# Mutations in a nanobody designed against a COQ10 START domain protein

The target was a coenzyme Q-binding protein COQ10 START domain-containing protein from Hyphomicrobiales. Its site combined largely hydrophobic strand residues, loops bearing basic side chains and an acidic stretch of helix.

Target sequence: MNAPATVAFERSHDIVINAPAKAVFDYVTNPQSWPEWLAASHHIDSENRPLDTGELFHEKWHIRSGEVSLNWIVRACVSPKLWIVQAETDFIGPIVVQYTCEDVAGGTKFTRTLRNPARKKPPTDEQIANMDAEAAVGLANIKANVEKRAR

Starting nanobody: AVQLQASGGGFVQPGGSLRLSCAASGFTFSDYIMNWFRQAPGKEREFVSEINSGSGSTYYADSVKGRFTISRDNSKNTVYLQMNSLRAEDTATYYCAKEDKEVPAELGVLYWGQGTQVTVSS

Predicted structure:
Amino acid sequence: MNAPATVAFERSHDIVINAPAKAVFDYVTNPQSWPEWLAASHHIDSENRPLDTGELFHEKWHIRSGEVSLNWIVRACVSPKLWIVQAETDFIGPIVVQYTCEDVAGGTKFTRTLRNPARKKPPTDEQIANMDAEAAVGLANIKANVEKRAR
Amino acid sequence: AVQLQASGGGFVQPGGSLRLSCAASGFTFSDYIMNWFRQAPGKEREFVSEINSGSGSTYYADSVKGRFTISRDNSKNTVYLQMNSLRAEDTATYYCAKEDKEVPAELGVLYWGQGTQVTVSS
């Protein structure tokens, strides 16, 4: 019996934030910040600090059809440049999120990359457009929050 | 409450045809992407087909391309799966699913309906 076919999917978004890389990094790698910028995050069960390789945290959504729970593990952390987290799901397989911070003119280029290494089907164009719109709002919120705090 | 009820399964011989239906209620059907998945005993649930809300564009797993056709009738809140040239490996419980929009799109969360059994044997 053959395993079901899967596809890989990746989508990245970036923004330039007028703050040092460590300020950006420490903000986004503390999962307690996520409800402040990732508009759809409802509850985070995490230590209130940046998390390092091997640490775990939990995310929970209450929706009309029930509850969605995600258990995250930090796969890599090279402060203030790289952070990778992964959750397993029944519905689209592993979700991998990567943050990078790169020094640039004007501050820090923050890049958030979503990966689905074994997705059961590719996202549709409509789903990708929604991801892009949600990311634009989230990145703008990160920028505003970090820049306000850096002053 | 959201309800998705799949029906139309049954027993067929290899090479036969079946048409599955999924009646939907509790949401604005025409706004949602709809899916078919299947699960054979002892195996993981497998993607079969998808139909977009707007354009009606379709996508198929490679294993069913050319044999299966997804369609929708927004006036009847129903999604269909026409299955032709059925093979023994198509034997599974078939589920319809709708996307959930209360979480970020990147999470790909689906709401699953009740399944209908398709058995292909000689």

Residues are numbered sequentially along each chain, without an antibody scheme. Initially, the binder's CDR3 loop lay against target Trp61, Val68 and Leu70 and formed salt bridges with target Arg64 and Arg112, while CDR2 met the target between Lys121 and Glu126. Each step mutated the incumbent, the best binder so far, and was compared with it. All structures and affinity changes were computed, and experiments would be required to confirm them.

## Step 1: Gly54Leu and Ala105Leu

Gly54Leu with Ala105Leu gave much lower predicted affinity. Binder Gly54 had grazed target Glu126, while Ala105 had rested on target Asn130 and hydrogen-bonded through its backbone to Glu134. No reliable pose emerged. Leucine may have crowded the helix, but neither mutation was isolated.

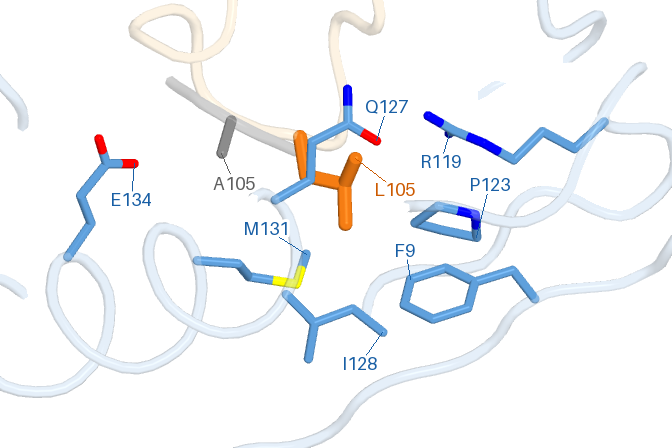
Ala105Leu, with the old side chain in gray, the new in orange and target residues, including Gln127, Met131 and Glu134, in blue. Each close-up shows one of several predicted models, with close polar atoms joined by dashes; some don't hold up in repeat predictions, and the text doesn't count them.

## Step 2: Asp100Ser and Val109Pro

Predicted affinity was far lower with Asp100Ser and Val109Pro. In CDR3, Asp100 had skimmed target Ile63 and Ser65, and Val109 had contacted target Val68. The variant could not be placed confidently, perhaps because proline distorted the loop.

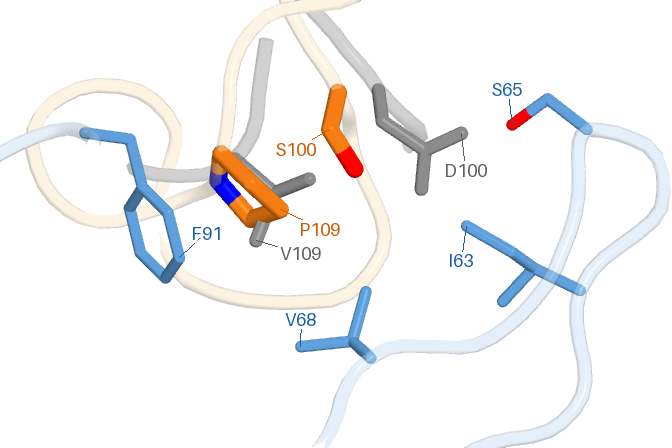
Val109Pro and Asp100Ser overlaid on the earlier pose, with target Ile63, Ser65, Val68 and Phe91.

## Step 3: Gly54Arg

Gly54Arg produced higher predicted affinity and was carried forward. Like glycine, the CDR2 arginine only brushed target Glu126. Elsewhere, binder Glu99 no longer sat near that like charge, and binder Ala105 gained contact with target Met131. A better charge balance beside the acidic helix may have helped.

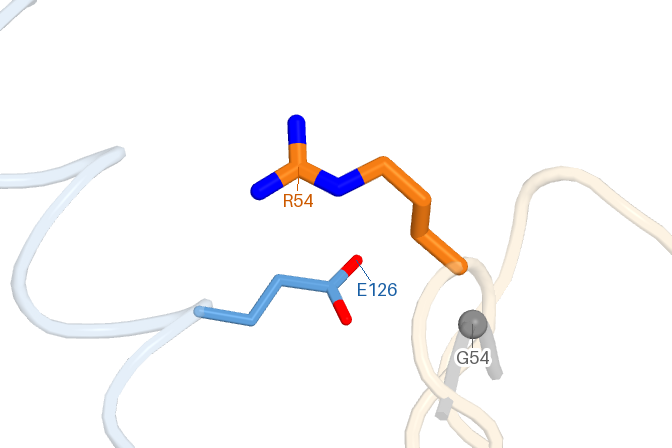
Gly54Arg beside target Glu126.

## Step 4: Glu102Phe

With Glu102Phe, predicted affinity was much lower. The CDR3 glutamate had lain against target Ile63 and held Arg64 by a salt bridge and a hydrogen bond to its backbone. Phenylalanine's side chain can form neither bond, which may explain why no dependable pose was found.

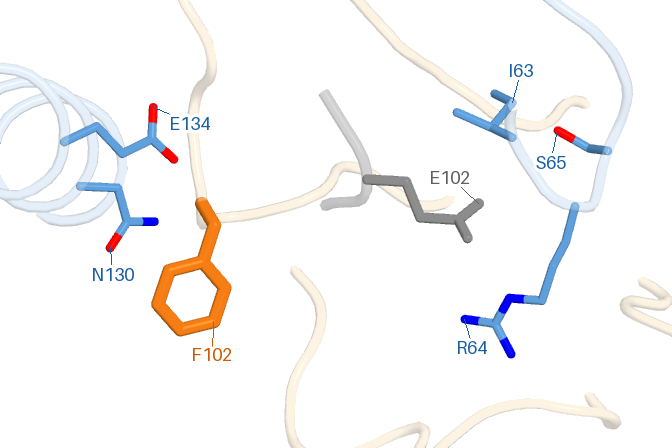
Glu102Phe overlaid on the earlier pose, near target Ile63, Arg64 and Ser65.

## Step 5: Glu102Asp

Glu102Asp lowered predicted affinity. Aspartate kept both bonds to target Arg64 and the contact with Ile63, but no longer packed against Arg64. Glutamate's extra methylene therefore seemed useful even when charge was conserved.

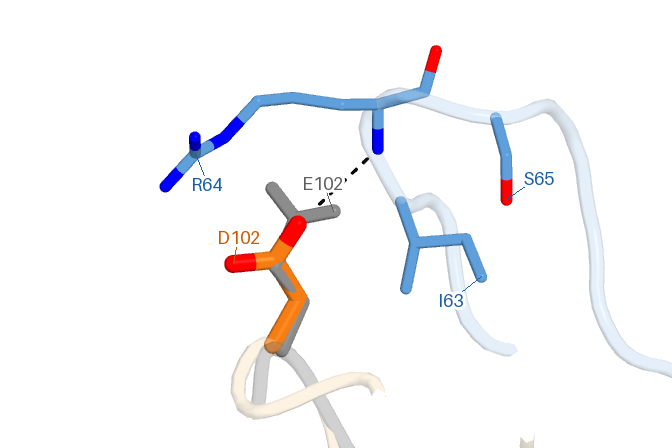
Glu102Asp with target Ile63, Arg64 and Ser65.

## Step 6: Asn52Ser and Val103Gly

Asn52Ser and Val103Gly together had lower predicted affinity than the incumbent. In CDR2, serine lost asparagine's hydrogen bond to target Thr124 and its packing there and on Glu126. In CDR3, glycine gave up valine's contact with target Trp61. Either truncation could have been responsible.

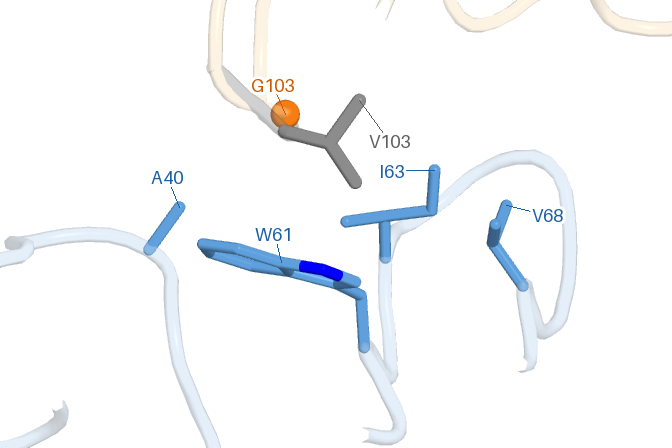
Val103Gly with target Trp61, Ile63 and Val68.

## Step 7: Glu50His and Gly108Asp

Predicted affinity was higher with Glu50His and Gly108Asp, and both joined Gly54Arg in the incumbent. Binder position 50 exchanged a salt bridge to target Lys121 and a hydrogen bond to Gln127 for packing against Thr124. In CDR3, where glycine had made little contact, Asp108 met target Ile92, formed salt bridges with Arg119 and Lys121, and hydrogen-bonded to Gln127. The acidic group had effectively moved to a seemingly better location, although this step could not apportion credit.

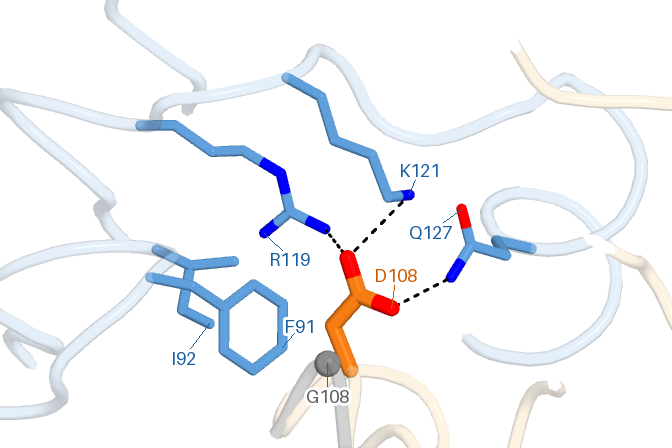
Gly108Asp among target Phe91, Ile92, Arg119, Lys121 and Gln127.

## Step 8: Ser57Thr

Ser57Thr led to higher predicted affinity and was retained. The CDR2 serine had grazed target Asp125, whereas threonine made no persistent contact. However, binder His50 gained hydrogen bonds to target Lys121 and the Pro122 backbone, and binder Phe47 met that proline. The effect was presumably indirect, with branched threonine perhaps adjusting the loop.

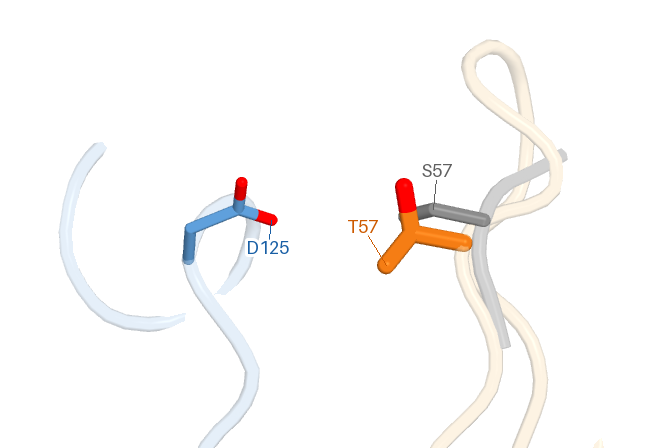
Ser57Thr near target Asp125.

## Step 9: His50Glu

The reversion His50Glu made predicted affinity far lower. Histidine had engaged target Lys121, Pro122 and Thr124, and without it the pose was uncertain. Because glutamate had been accommodated before binder Asp108 appeared, two acids may now have competed for target Lys121.

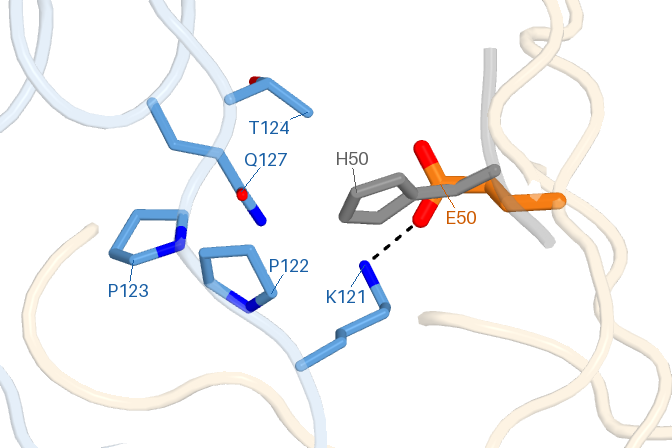
His50Glu with target Lys121, Pro122, Thr124 and Gln127.

## Step 10: Ile33Asn and His50Tyr

Much lower predicted affinity followed Ile33Asn and His50Tyr. The CDR1 isoleucine had leaned on target Gln127, and histidine had bonded to the target's Lys121 loop. Lost nonpolar surface or tyrosine's bulk might have been responsible, but no trustworthy pose was available to examine.

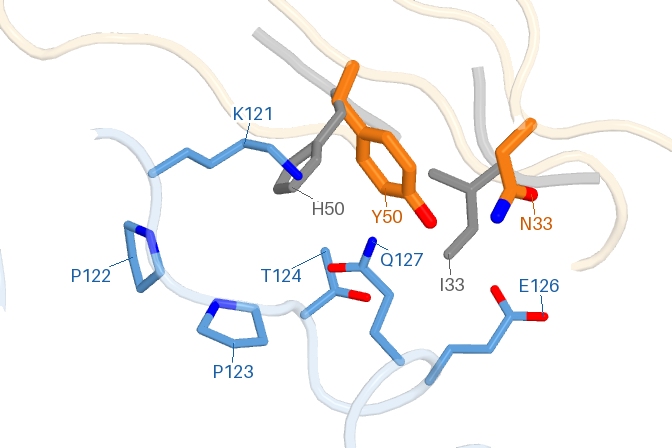
His50Tyr and Ile33Asn with target Lys121, Thr124, Glu126 and Gln127.

## Step 11: Ser55Ala and Leu107Asp

Ser55Ala with Leu107Asp sharply lowered predicted affinity. Binder position 55 lost its backbone hydrogen bond to target Glu126, position 107 left target Trp61 and Leu70, and the binder shifted. Burying a charge against hydrophobic residues is costly, making aspartate the likelier, though unproven, cause.

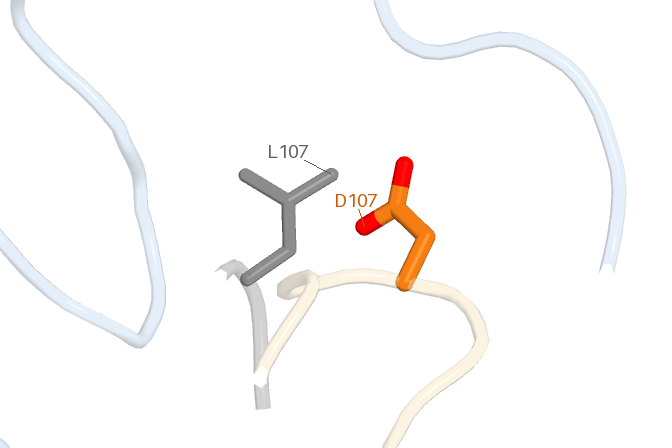
Leu107Asp with the old binder overlaid on the new pose and no target residue near enough to draw.

## Step 12: Glu102Asp and Val103Gly

Combining Glu102Asp and Val103Gly left predicted affinity much lower. Aspartate preserved the contacts with target Ile63 and Arg64, but glycine again lost target Trp61. Binder His50 and Tyr59 also lost hydrogen bonds, suggesting that the disturbance spread to CDR2.

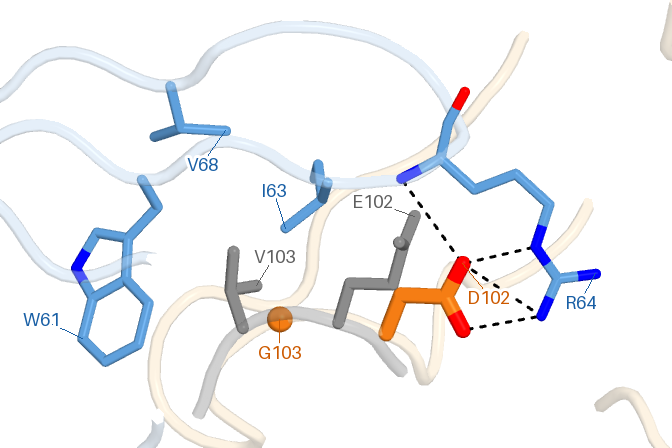
Glu102Asp and Val103Gly with target Trp61, Ile63, Arg64 and Val68.

## Step 13: Tyr59Arg

For Tyr59Arg, predicted affinity was far lower. The CDR2 tyrosine had rested on target Thr124 and hydrogen-bonded to Asp125. Arginine instead reached target Pro122 and the Pro123 backbone, while binder His50 lost its hydrogen bonds. The new contacts apparently could not replace that network.

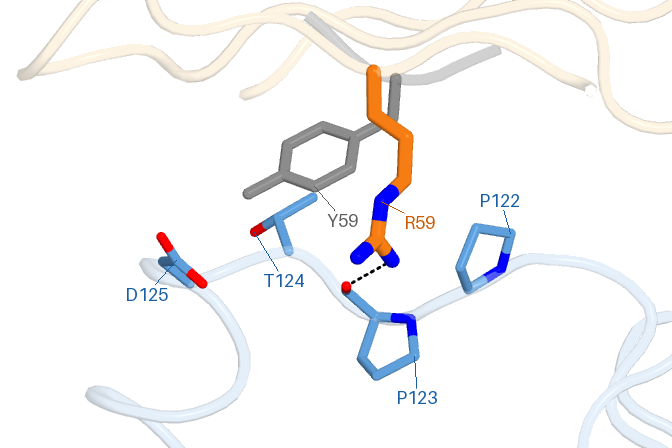
Tyr59Arg with target Pro122, Pro123, Thr124 and Asp125.

## Step 14: Ser53Arg

Ser53Arg resulted in much lower predicted affinity. The CDR2 serine had hydrogen-bonded to target Glu126 through both backbone and hydroxyl, and the variant lacked a convincing pose. Despite its complementary charge, arginine was probably too large here.

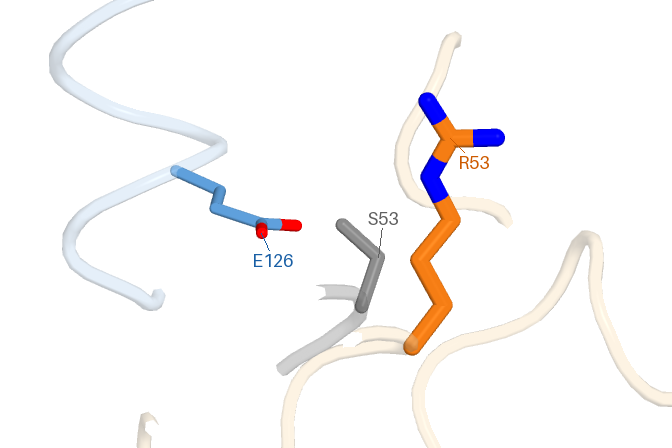
Ser53Arg beside target Glu126.

## Step 15: Ser53Asn and Glu106Trp

The Ser53Asn and Glu106Trp variant had far lower predicted affinity. Asparagine lost serine's bonds to target Glu126. In CDR3, tryptophan added contacts including target Trp61, Ile92 and Ile95, but forfeited the salt bridge to Arg112. Broader packing seemingly failed to offset the lost polar interactions.

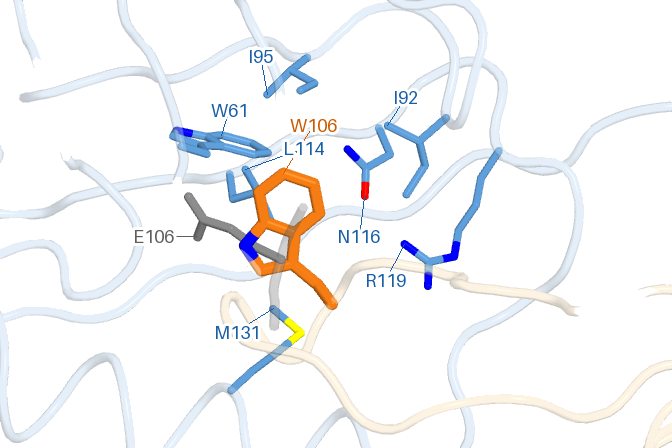
Glu106Trp among target Trp61, Ile92, Ile95, Leu114 and Met131.

## Step 16: Asn52Ser and Val109Phe

Asn52Ser plus Val109Phe greatly lowered predicted affinity. Phenylalanine kept valine's contact with target Val68, whereas serine lost hydrogen bonds to target Thr124 and Asp125. Binder Phe47 and His50 also lost contacts. This pointed toward the CDR2 mutation without excluding a cost from phenylalanine.

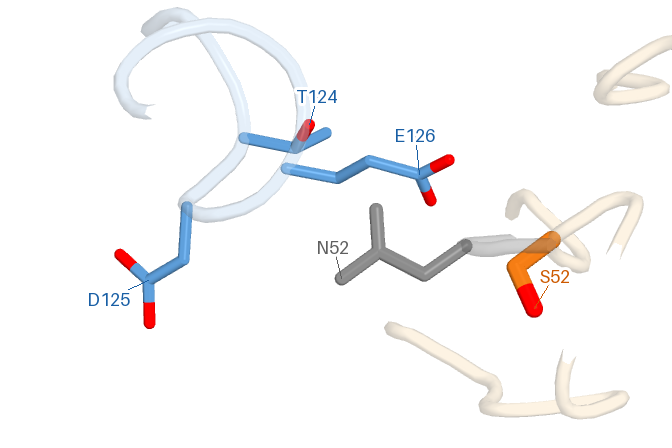
Asn52Ser with target Thr124, Asp125 and Glu126.

## Step 17: Ile33Leu

Predicted affinity was much lower after Ile33Leu. The CDR1 isoleucine had contacted target Gln127, and its isomer yielded no reliable pose. Branching may have mattered, but that contact did not explain so large an effect.

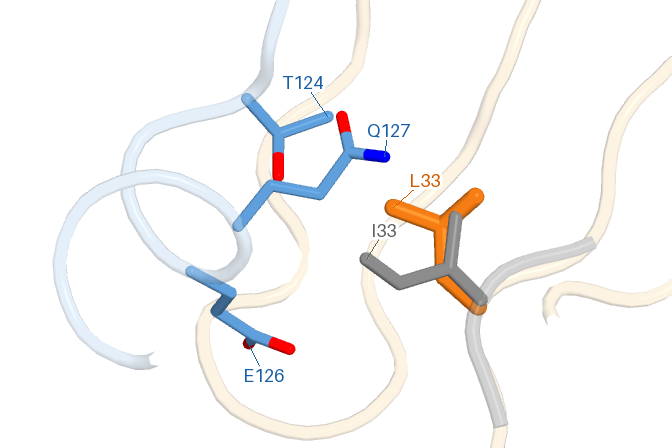
Ile33Leu overlaid on the earlier pose, with target Thr124, Glu126 and Gln127.

## Step 18: Asp108Gly

The reversion Asp108Gly gave far lower predicted affinity. Glycine lost the salt bridges to target Arg119 and Lys121, the hydrogen bond to Gln127 and close packing with Phe91 and Ile92. This single mutation supported a major role for aspartate in the incumbent.

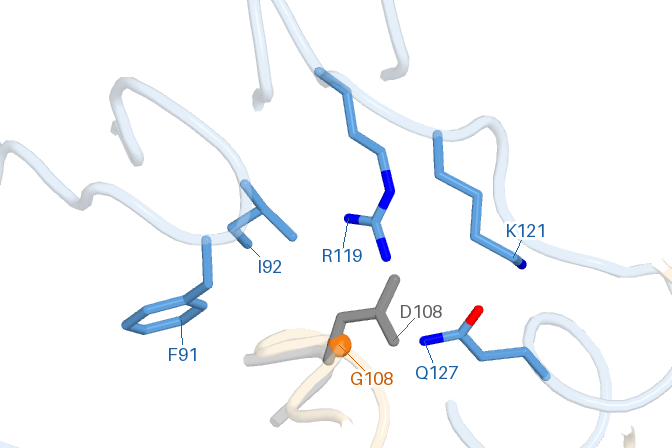
Asp108Gly among target Phe91, Ile92, Arg119, Lys121 and Gln127.

## Final design: Glu50His, Gly54Arg, Ser57Thr and Gly108Asp

The best design was the incumbent from step 8, whose predicted affinity was much higher than the starting nanobody's and whose interface was modelled confidently.

Final sequence: AVQLQASGGGFVQPGGSLRLSCAASGFTFSDYIMNWFRQAPGKEREFVSHINSRSGTTYYADSVKGRFTISRDNSKNTVYLQMNSLRAEDTATYYCAKEDKEVPAELDVLYWGQGTQVTVSS

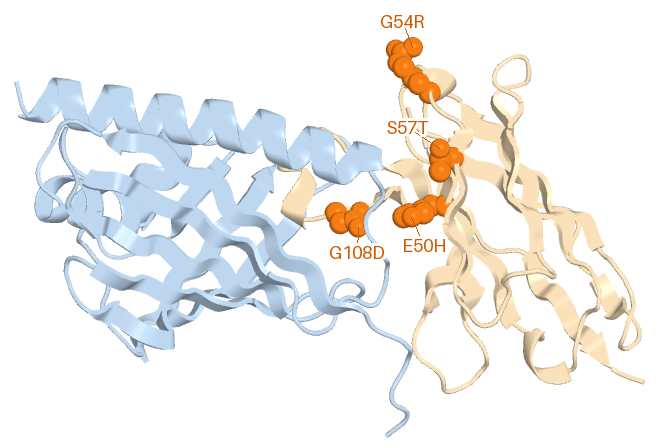
The final complex, with the target in pale blue, the binder in pale orange and the mutated side chains as orange spheres.

In the binder's CDR3, the predictions favored acids facing basic residues: Glu102 at target Arg64, Asp108 at target Arg119 and Lys121, and probably Glu106 at target Arg112. Paired mutations also suggested keeping hydrophobic Val103 and Leu107 against target Trp61. In CDR2, they favored hydrogen bonding from His50, Asn52, Ser53 and Tyr59 to the target's Lys121–Glu126 stretch, supported by binder Arg54, Thr57 and, in CDR1, Ile33.

The predictions disfavored bulk at binder position 53, shortening Glu102 and an acid at 50 alongside Asp108. With less certainty, they also argued against charge at binder position 107 and smaller side chains at 52 or 103.